Nanobody variants against a ThuA-like domain-containing protein

The target was a ThuA-like domain-containing protein from the PVC group of bacteria. Its binding site was made of loops mixing aromatic, charged and proline residues. All structures and binding outcomes here were estimated by computation, and none was measured.

Target sequence: MTNAIRSNVLRRYCLRAAAACAALACVAAAPPPPDLDPPAKGTKVLIVTGIDYPGHPWRETAPRLKELLEKDARLGVRIVEDPEALASPKLALWDVVIIHFQDWEKPGPGPEARANLTRFVEGGKGLVLTHFACGAWDGEWPEFKKLAGRVWDPKLRGHDPHGTFTVRIADSAHPITKGLSSFETLDELYTCLAGDAPIHVVADAVSKVDNKVYPMAFVLPYGKGRVFHSVLGHDARAYNEAVGALMRRGCAWAAGIEPK

Starting nanobody (VHH) sequence: EVQLLESGGGEVQPGGSLRLSCAASGFTFSKYFMSWYRQAPGKQREWVSVIRPRGYTEYAESVKGRFTISRDNAKNTLYLQMSSLRAEDTAVYYCAKRPPPFGTDEDIYWGQGTLVTVKP

Co-folded model of the target and the binder:
Amino acid sequence: MTNAIRSNVLRRYCLRAAAACAALACVAAAPPPPDLDPPAKGTKVLIVTGIDYPGHPWRETAPRLKELLEKDARLGVRIVEDPEALASPKLALWDVVIIHFQDWEKPGPGPEARANLTRFVEGGKGLVLTHFACGAWDGEWPEFKKLAGRVWDPKLRGHDPHGTFTVRIADSAHPITKGLSSFETLDELYTCLAGDAPIHVVADAVSKVDNKVYPMAFVLPYGKGRVFHSVLGHDARAYNEAVGALMRRGCAWAAGIEPK
Amino acid sequence: EVQLLESGGGEVQPGGSLRLSCAASGFTFSKYFMSWYRQAPGKQREWVSVIRPRGYTEYAESVKGRFTISRDNAKNTLYLQMSSLRAEDTAVYYCAKRPPPFGTDEDIYWGQGTLVTVKP
Repeated sequence: MTNAIRSNVLRRYCLRAAAACAALACVAAAPPPPDLDPPAKGTKVLIVTGIDYPGHPWRETAPRLKELLEKDARLGVRIVEDPEALASPKLALWDVVIIHFQDWEKPGPGPEARANLTRFVEGGKGLVLTHFACGAWDGEWPEFKKLAGRVWDPKLRGHDPHGTFTVRIADSAHPITKGLSSFETLDELYTCLAGDAPIHVVADAVSKVDNKVYPMAFVLPYGKGRVFHSVLGHDARAYNEAVGALMRRGCAWAAGIEPK
Repeated sequence: EVQLLESGGGEVQPGGSLRLSCAASGFTFSKYFMSWYRQAPGKQREWVSVIRPRGYTEYAESVKGRFTISRDNAKNTLYLQMSSLRAEDTAVYYCAKRPPPFGTDEDIYWGQGTLVTVKP
């Protein structure tokens, strides 16, 4: 096994934020490293977020997603508000990473975070992507297109106007979606995804703008890992009970446990 | 009011070079994806290149290696450096302001275009 941490990824998480006087300002220049110890029991799920962008209210959507996921008592969910946490060697202690950020206005997590995430998923761990996560590492990391299966393409129309649409179950036999019914949601229907990897669509929607069918949730393999990609979840209203069921089941499936 | 004013078109011999400019105003230029499109006589408008707010670029296969898109956010100006020009590059070239894929219902805003003619 090659070293999971190189000198450039050894960002010194040893510095901790303190209620420090001026004398400590020279030492405590960086915020404390996030606590990446997973929950003691269950399937260990890490939501990775923390990049501000107008219209991406992650401070509301990440906790709401955690709440909905934890309705499955097998899932132990924590949130880290710094995407560079993906570089941590403790990532290996987790079962599923959920990408809940995009970064087209600033650099995404660096090379060590990217290599670590790749090893995590390729080695058999689960990956989940949420709504705006298709814009993570935009134009910066070509391998992310293979990990995610589909990413945002600036040549394409972005989405329908924010509004209500029906999410249809495209494959009622798949473990994620068996037993689920089609549902209405208030969201942005994404029309902007491109990629070459084979994907299996489990939920879709018909655009009221162009009458075409677009994937809303799909799966793909990456190495030994399972990837569940949902493009739902613009804001807290979009994390309703039906979307919550889809996300719980997708997360469980990505972790290699039976959706319920 | 959004304005996109292209310039730099003209006639050129095969193998020549031109630099197109697009002066932008009426919006926060640095926050937008900017593109070049072109329309040859009798053809549909086609995408040529895009540059992201962070400077990452993509090119149509037909121009890759010959054209370079760039931006100067301080001057609110988009550029297209064209080299090794061919007769099939003859077209009206349009600057375009593209919104990001979400957070807005904006349409593409087009400039008026500038004609590039590559002599046979």

Numbering is sequential along each chain, not by an antibody scheme. At the start, the binder's CDR1 lay against target W104, W152 and P154, CDR2 faced target D138 to E140, and CDR3 reached toward target H159 and Y190. Each variant was made from, and compared with, the incumbent, the best design up to that point.

Variant 1. R52N, in CDR2, reduced predicted binding. The binder's arginine had formed a salt bridge with target D138 and rested against G139 and P154. Asparagine is shorter and uncharged, and with it the nanobody could not be placed reliably. Loss of the charge pair was a plausible cause.

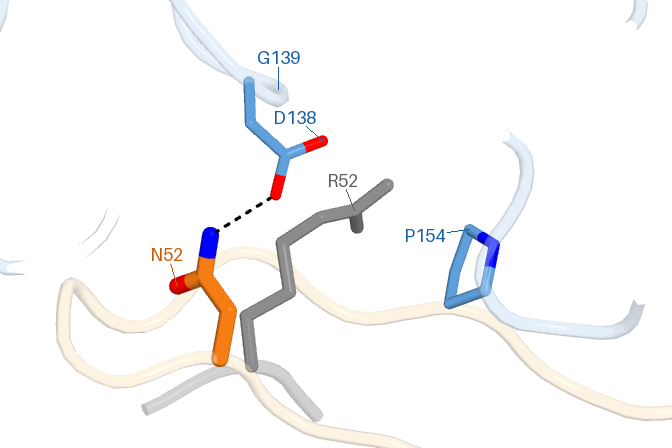
R52N is shown with target D138, G139 and P154, the old side chain in gray, the new one in orange and target residues in blue. Dashes in these pictures mark polar contacts in a single prediction; the description keeps to bonds found in a majority of the models.

Variant 2. R52K in CDR2 with F102L in CDR3 was disfavored by the calculation. Lysine kept the charge facing target D138 but lacked arginine's broad hydrogen-bonding head. Leucine removed a ring that had sat among target Y53, H56, W104, F132 and Y190. No dependable complex emerged, and neither change could be blamed alone.

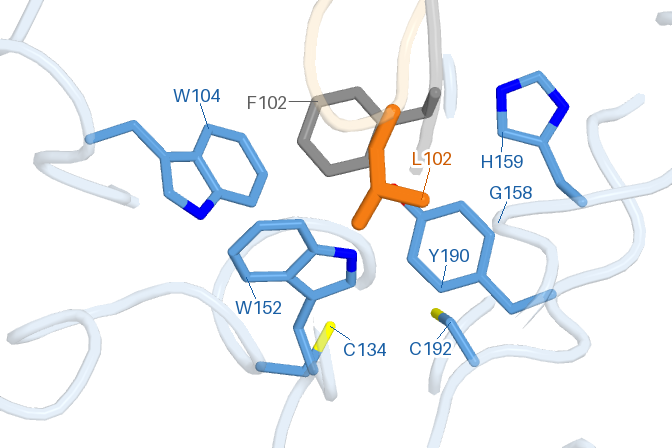
F102L is shown among target residues including W104, W152, H159 and Y190.

Variant 3. K31Q, in CDR1, was predicted to be harmful. The lysine had only grazed target E105, yet with glutamine the binding position became uncertain. Weaker attraction to the glutamate may have contributed, but so slight a contact did not explain the result.

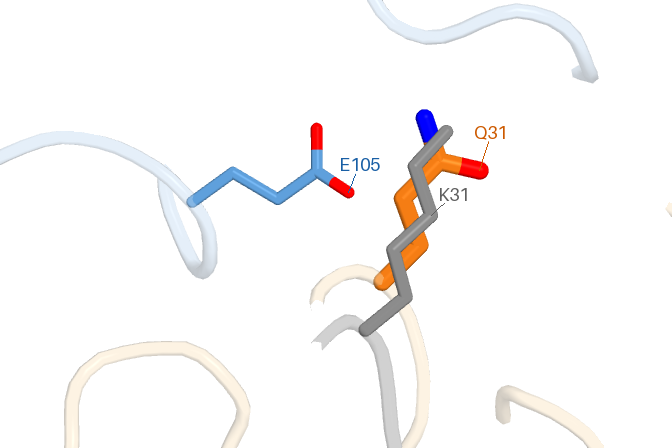
K31Q is shown beside target E105.

Variant 4. R52K with P101A, in CDR2 and CDR3, was inferior by the score. The changes altered the binder's salt-bridge partner for target D138 and removed a proline ring that had leaned on target W104 and W152. The model gave no trustworthy arrangement from which to read new contacts. The starting design remained the incumbent.

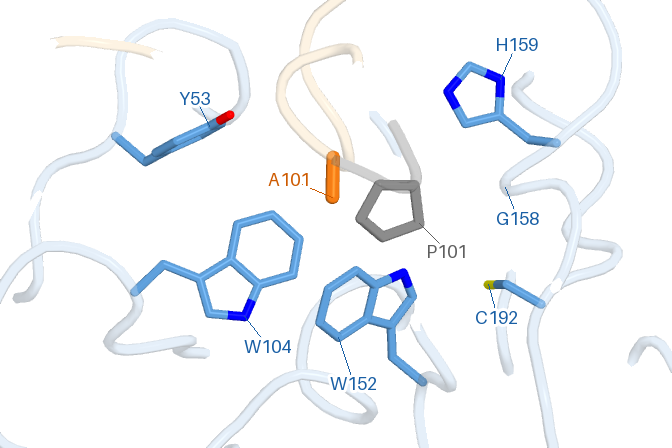
P101A is shown with target residues including Y53, W104 and W152.

Variant 5. E58D, in CDR2, left predicted binding about unchanged. The glutamate had been near target D153, another negative charge, whereas the shorter aspartate made no consistent contact. Any relief of repulsion was apparently too small to matter, and the change was not kept.

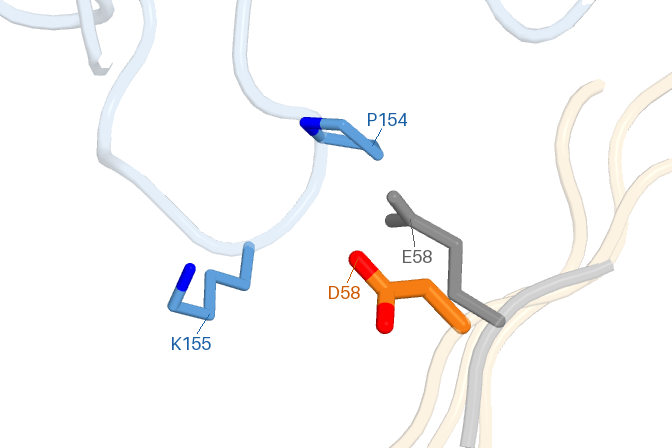
E58D is shown near target P154 and K155.

Variant 6. F33Y in CDR1 with P101G in CDR3 improved predicted binding. Tyrosine kept the ring's packing against target W104, W152 and P154 and added a hydrogen bond to D138. Glycine gave up most of proline's contact with the two tryptophans. The backbone of binder P100 gained a hydrogen bond to target Y53, while binder R54 lost contact with target E105, and binder F102 with target H56. The added hydroxyl, a more flexible CDR3, or both could have been responsible. This variant became the incumbent.

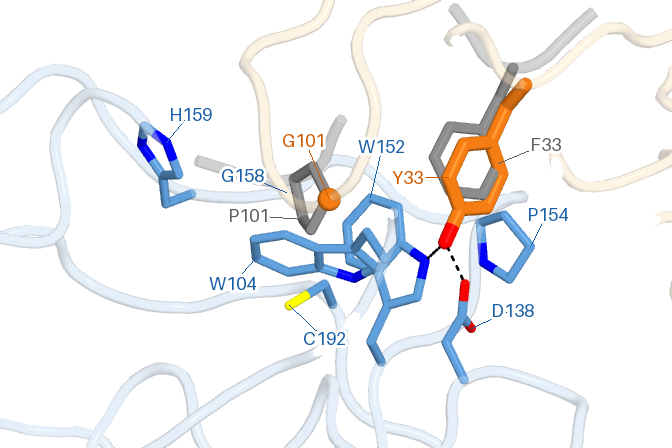
F33Y and P101G are shown with target residues including W104, D138, W152 and P154.

Variant 7. F102G, in CDR3, was favored by the calculation. In the incumbent, the phenylalanine had pressed against target W104, F132, C134, W152, Y190 and C192; glycine only brushed W152 and G158. Binder G103 gained a backbone-to-backbone hydrogen bond with target H159, and binder Y33 and R54 gained packing against target D138 and E105, respectively. Hydrogen bonds from binder R98 to target P154 and from binder P100 to target Y53 were lost. The ring, despite its contacts, may have kept CDR3 from settling along the target's backbone. The change was carried forward.

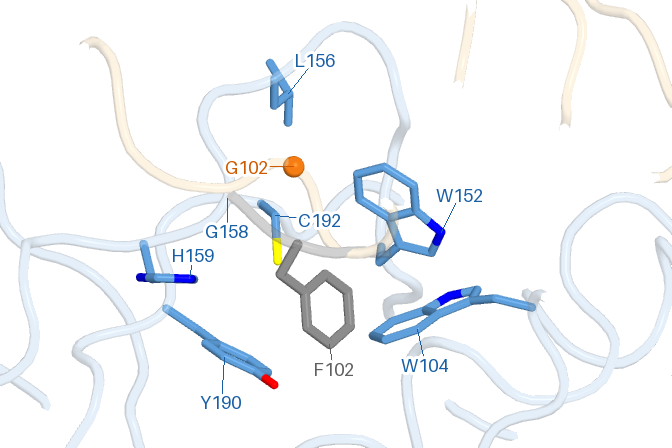
F102G is shown with target residues including W104, W152, G158 and H159.

Variant 8. P53I with Y56N, both in CDR2, was computed to be favorable. Proline had scarcely reached target W104, whereas isoleucine packed against both W104 and E105. Asparagine kept only light contact with target D138 to E140, where tyrosine had covered G139 and E140. Binder R54 gained packing against target E140, and binder R52 lost it against target G139. Better hydrophobic contact with the tryptophan was a reasonable explanation, though neither change was tried alone. Both entered the incumbent.

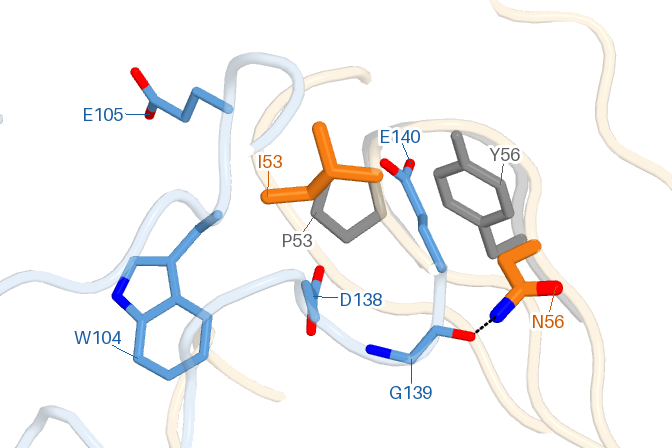
P53I and Y56N are shown with target W104, E105, D138, G139 and E140.

Variant 9. R54W, in CDR2, greatly reduced predicted binding. Tryptophan lay against target E105, K106, P107 and E140 as arginine had, but could not form the salt bridge with E140. Binder R52 and I53 also lost packing against target P154 and W104, respectively, although binder Y33 gained a hydrogen bond to the backbone of target W104. This acidic patch seemed to need a positive charge more than bulk.

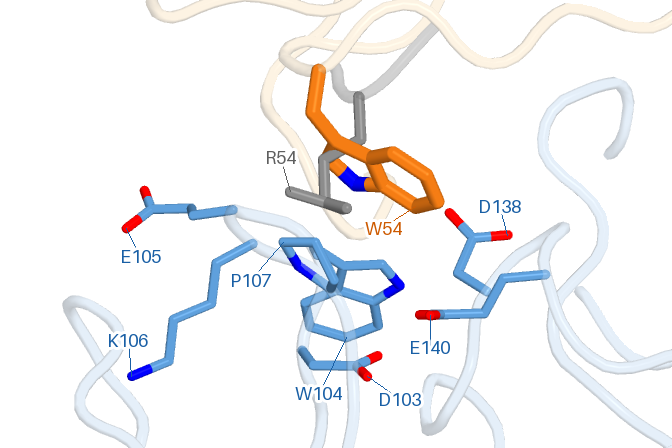
R54W is shown with target residues including E105, K106, P107 and E140.

Variant 10. I53L, in CDR2, was predicted to be harmless but brought no clear gain. Leucine covered target W104 and E105 as isoleucine had, and binder K31 picked up a salt bridge with target E105. Either aliphatic shape appeared to fit, and the incumbent kept isoleucine.

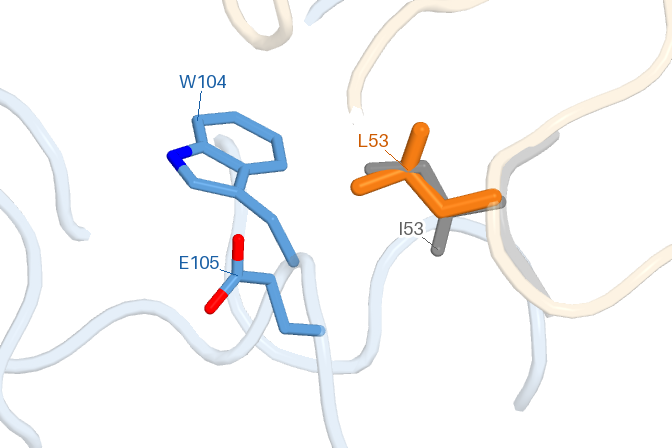
I53L is shown beside target W104 and E105.

Variant 11. R52E in CDR2 with T104Q in CDR3 was strongly disfavored by the calculation. The arginine had held target D138 through both a salt bridge and a hydrogen bond to its backbone, and the threonine had rested on target H159 and P161. The variant had no credible placement on the target. Repulsion between the new glutamate and target D138 was a likely cause, although the longer glutamine may have contributed.

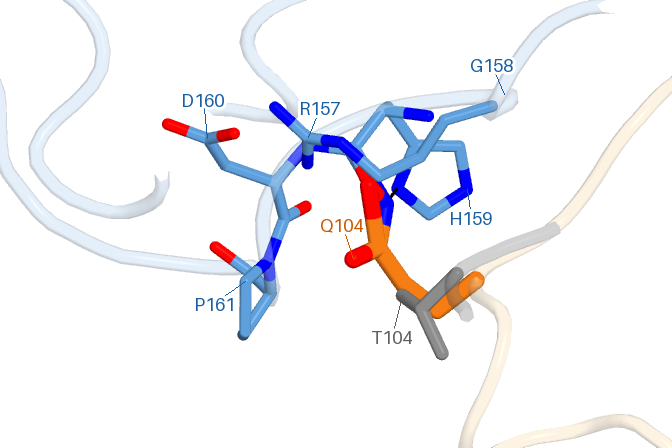
T104Q is shown beside the target stretch from R157 to P161.

Variant 12. G101I, in CDR3, was far inferior by the score. Glycine had only skimmed target W104, W152 and G158, while isoleucine packed against W104, W152 and Y190. The added contact did not explain the decline. A branched side chain may have crowded the site or prevented a loop shape available to glycine.

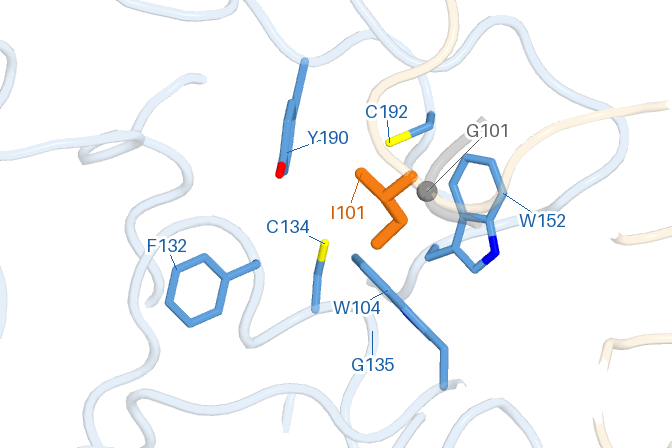
G101I is shown among target residues including W104, F132, W152 and Y190.

Variant 13. With N56H, in CDR2, predicted binding was essentially unchanged. Histidine restored packing against target G139 and E140, and binder R52 regained contact with target G139. However, binder I53 lost its packing against target W104, and binder R54 against target E140. The gains and losses may have cancelled, and asparagine stayed.

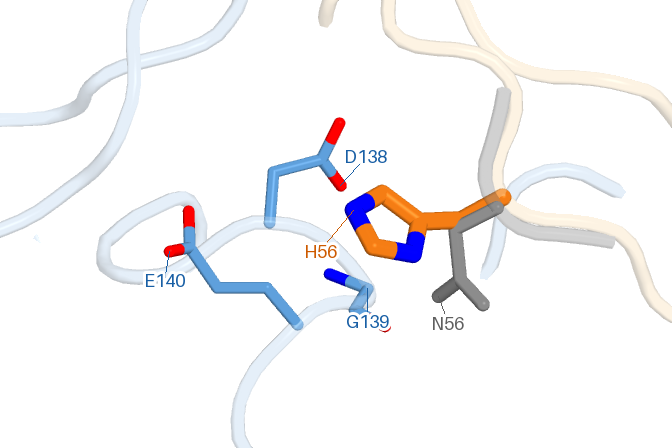
N56H is shown with target D138, G139 and E140.

Variant 14. G103L, in CDR3, was predicted to be very harmful. The glycine backbone had hydrogen-bonded to the backbones of target G158 and H159. Leucine kept the bond to G158 but merely packed against H159. Binder T104 lost its own contact with that histidine, while binder R98 gained packing against target P154. The side chain probably prevented close pairing of the two backbones.

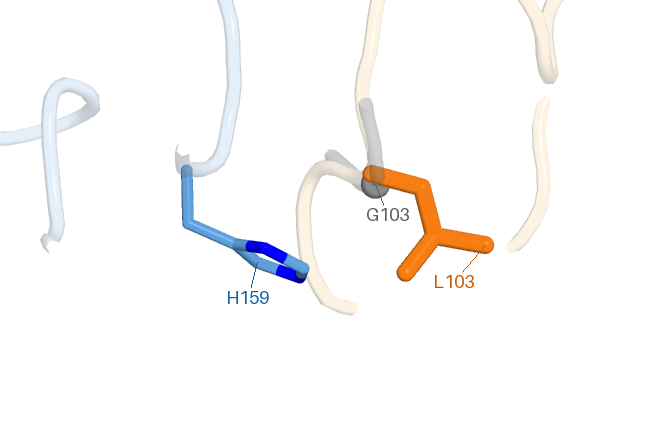
G103L is shown beside target H159.

Variant 15. G101H with T104E, both in CDR3, was computed to be highly unfavorable. Histidine lay against target W104 and made a backbone hydrogen bond to W152. Glutamate kept threonine's contact with target P161 but lost H159. Bulk at binder position 101 was a likely problem, given variant 12, but the glutamate's share could not be separated.

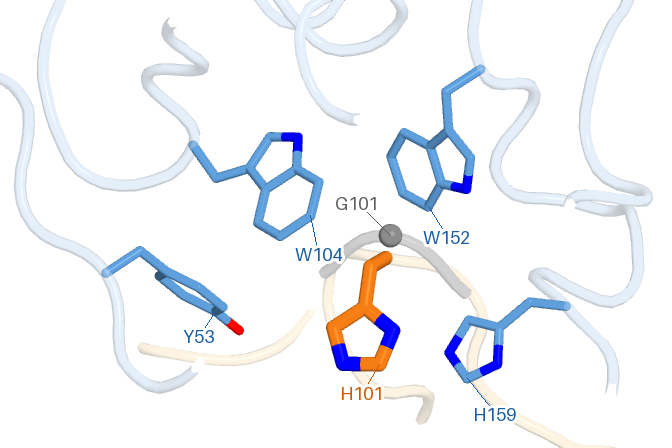
G101H is shown with target Y53, W104, W152 and H159.

Variant 16. Y33I in CDR1 with V50W in the framework sharply reduced predicted binding. Isoleucine still touched target W152 but lost tyrosine's hydrogen bond to D138 and its packing against P154. Tryptophan met target P154 as valine had. Binder I53 lost contact with target W104 and E105, although binder K31 gained a salt bridge with that glutamate. The missing tyrosine, displacement by the large tryptophan, or both may have been responsible.

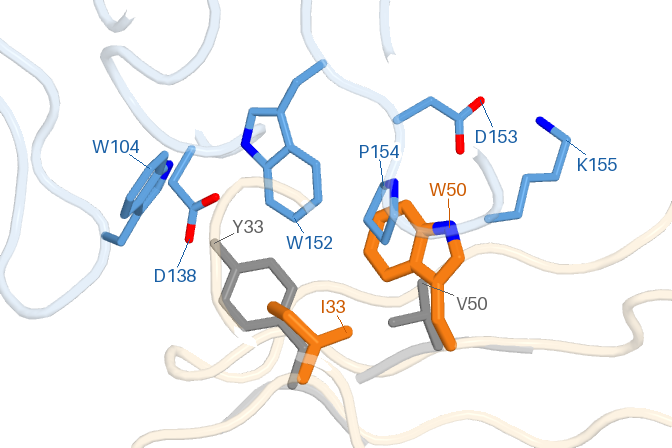
Y33I and V50W are shown with target residues including D138, W152 and P154.

The best design overall was variant 8, which carried F33Y, P53I, Y56N, P101G and F102G. Its predicted binding was greatly improved over the start, and its interface was modelled with confidence.

Final sequence: EVQLLESGGGEVQPGGSLRLSCAASGFTFSKYYMSWYRQAPGKQREWVSVIRIRGNTEYAESVKGRFTISRDNAKNTLYLQMSSLRAEDTAVYYCAKRPPGGGTDEDIYWGQGTLVTVKP

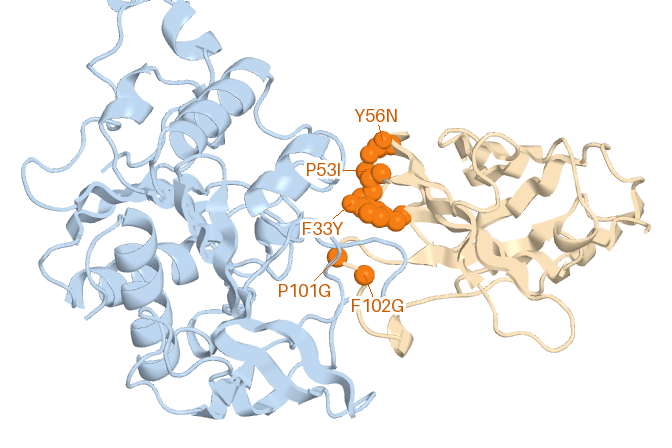
The whole final complex is shown with the target in pale blue, the binder in pale orange and the side chains that differ from the start as orange spheres.

Against this target, the predictions favored arginines at binder positions 52 and 54, paired with target D138 and E140. The preferred design also had tyrosine at 33, bonding to target D138 and packing against W152 and P154, and an aliphatic residue at 53, where isoleucine or leucine covered target W104. Binder W47, V50 and R98 supported the interface at target P154 and K155, though none was varied alone. Binder positions 56 and 58 tolerated the single changes tried.

In CDR3, the predictions favored glycines at 101 to 103, with binder G103 pairing against the backbone of target G158 and H159. On either side, binder P100 rested on target Y53 and W104, and binder T104 and D105 on the target loop from R157 to P161. They disfavored variants that replaced either CDR2 arginine, put bulky side chains at 101 or 103, or combined loss of the tyrosine at 33 with a large residue at 50.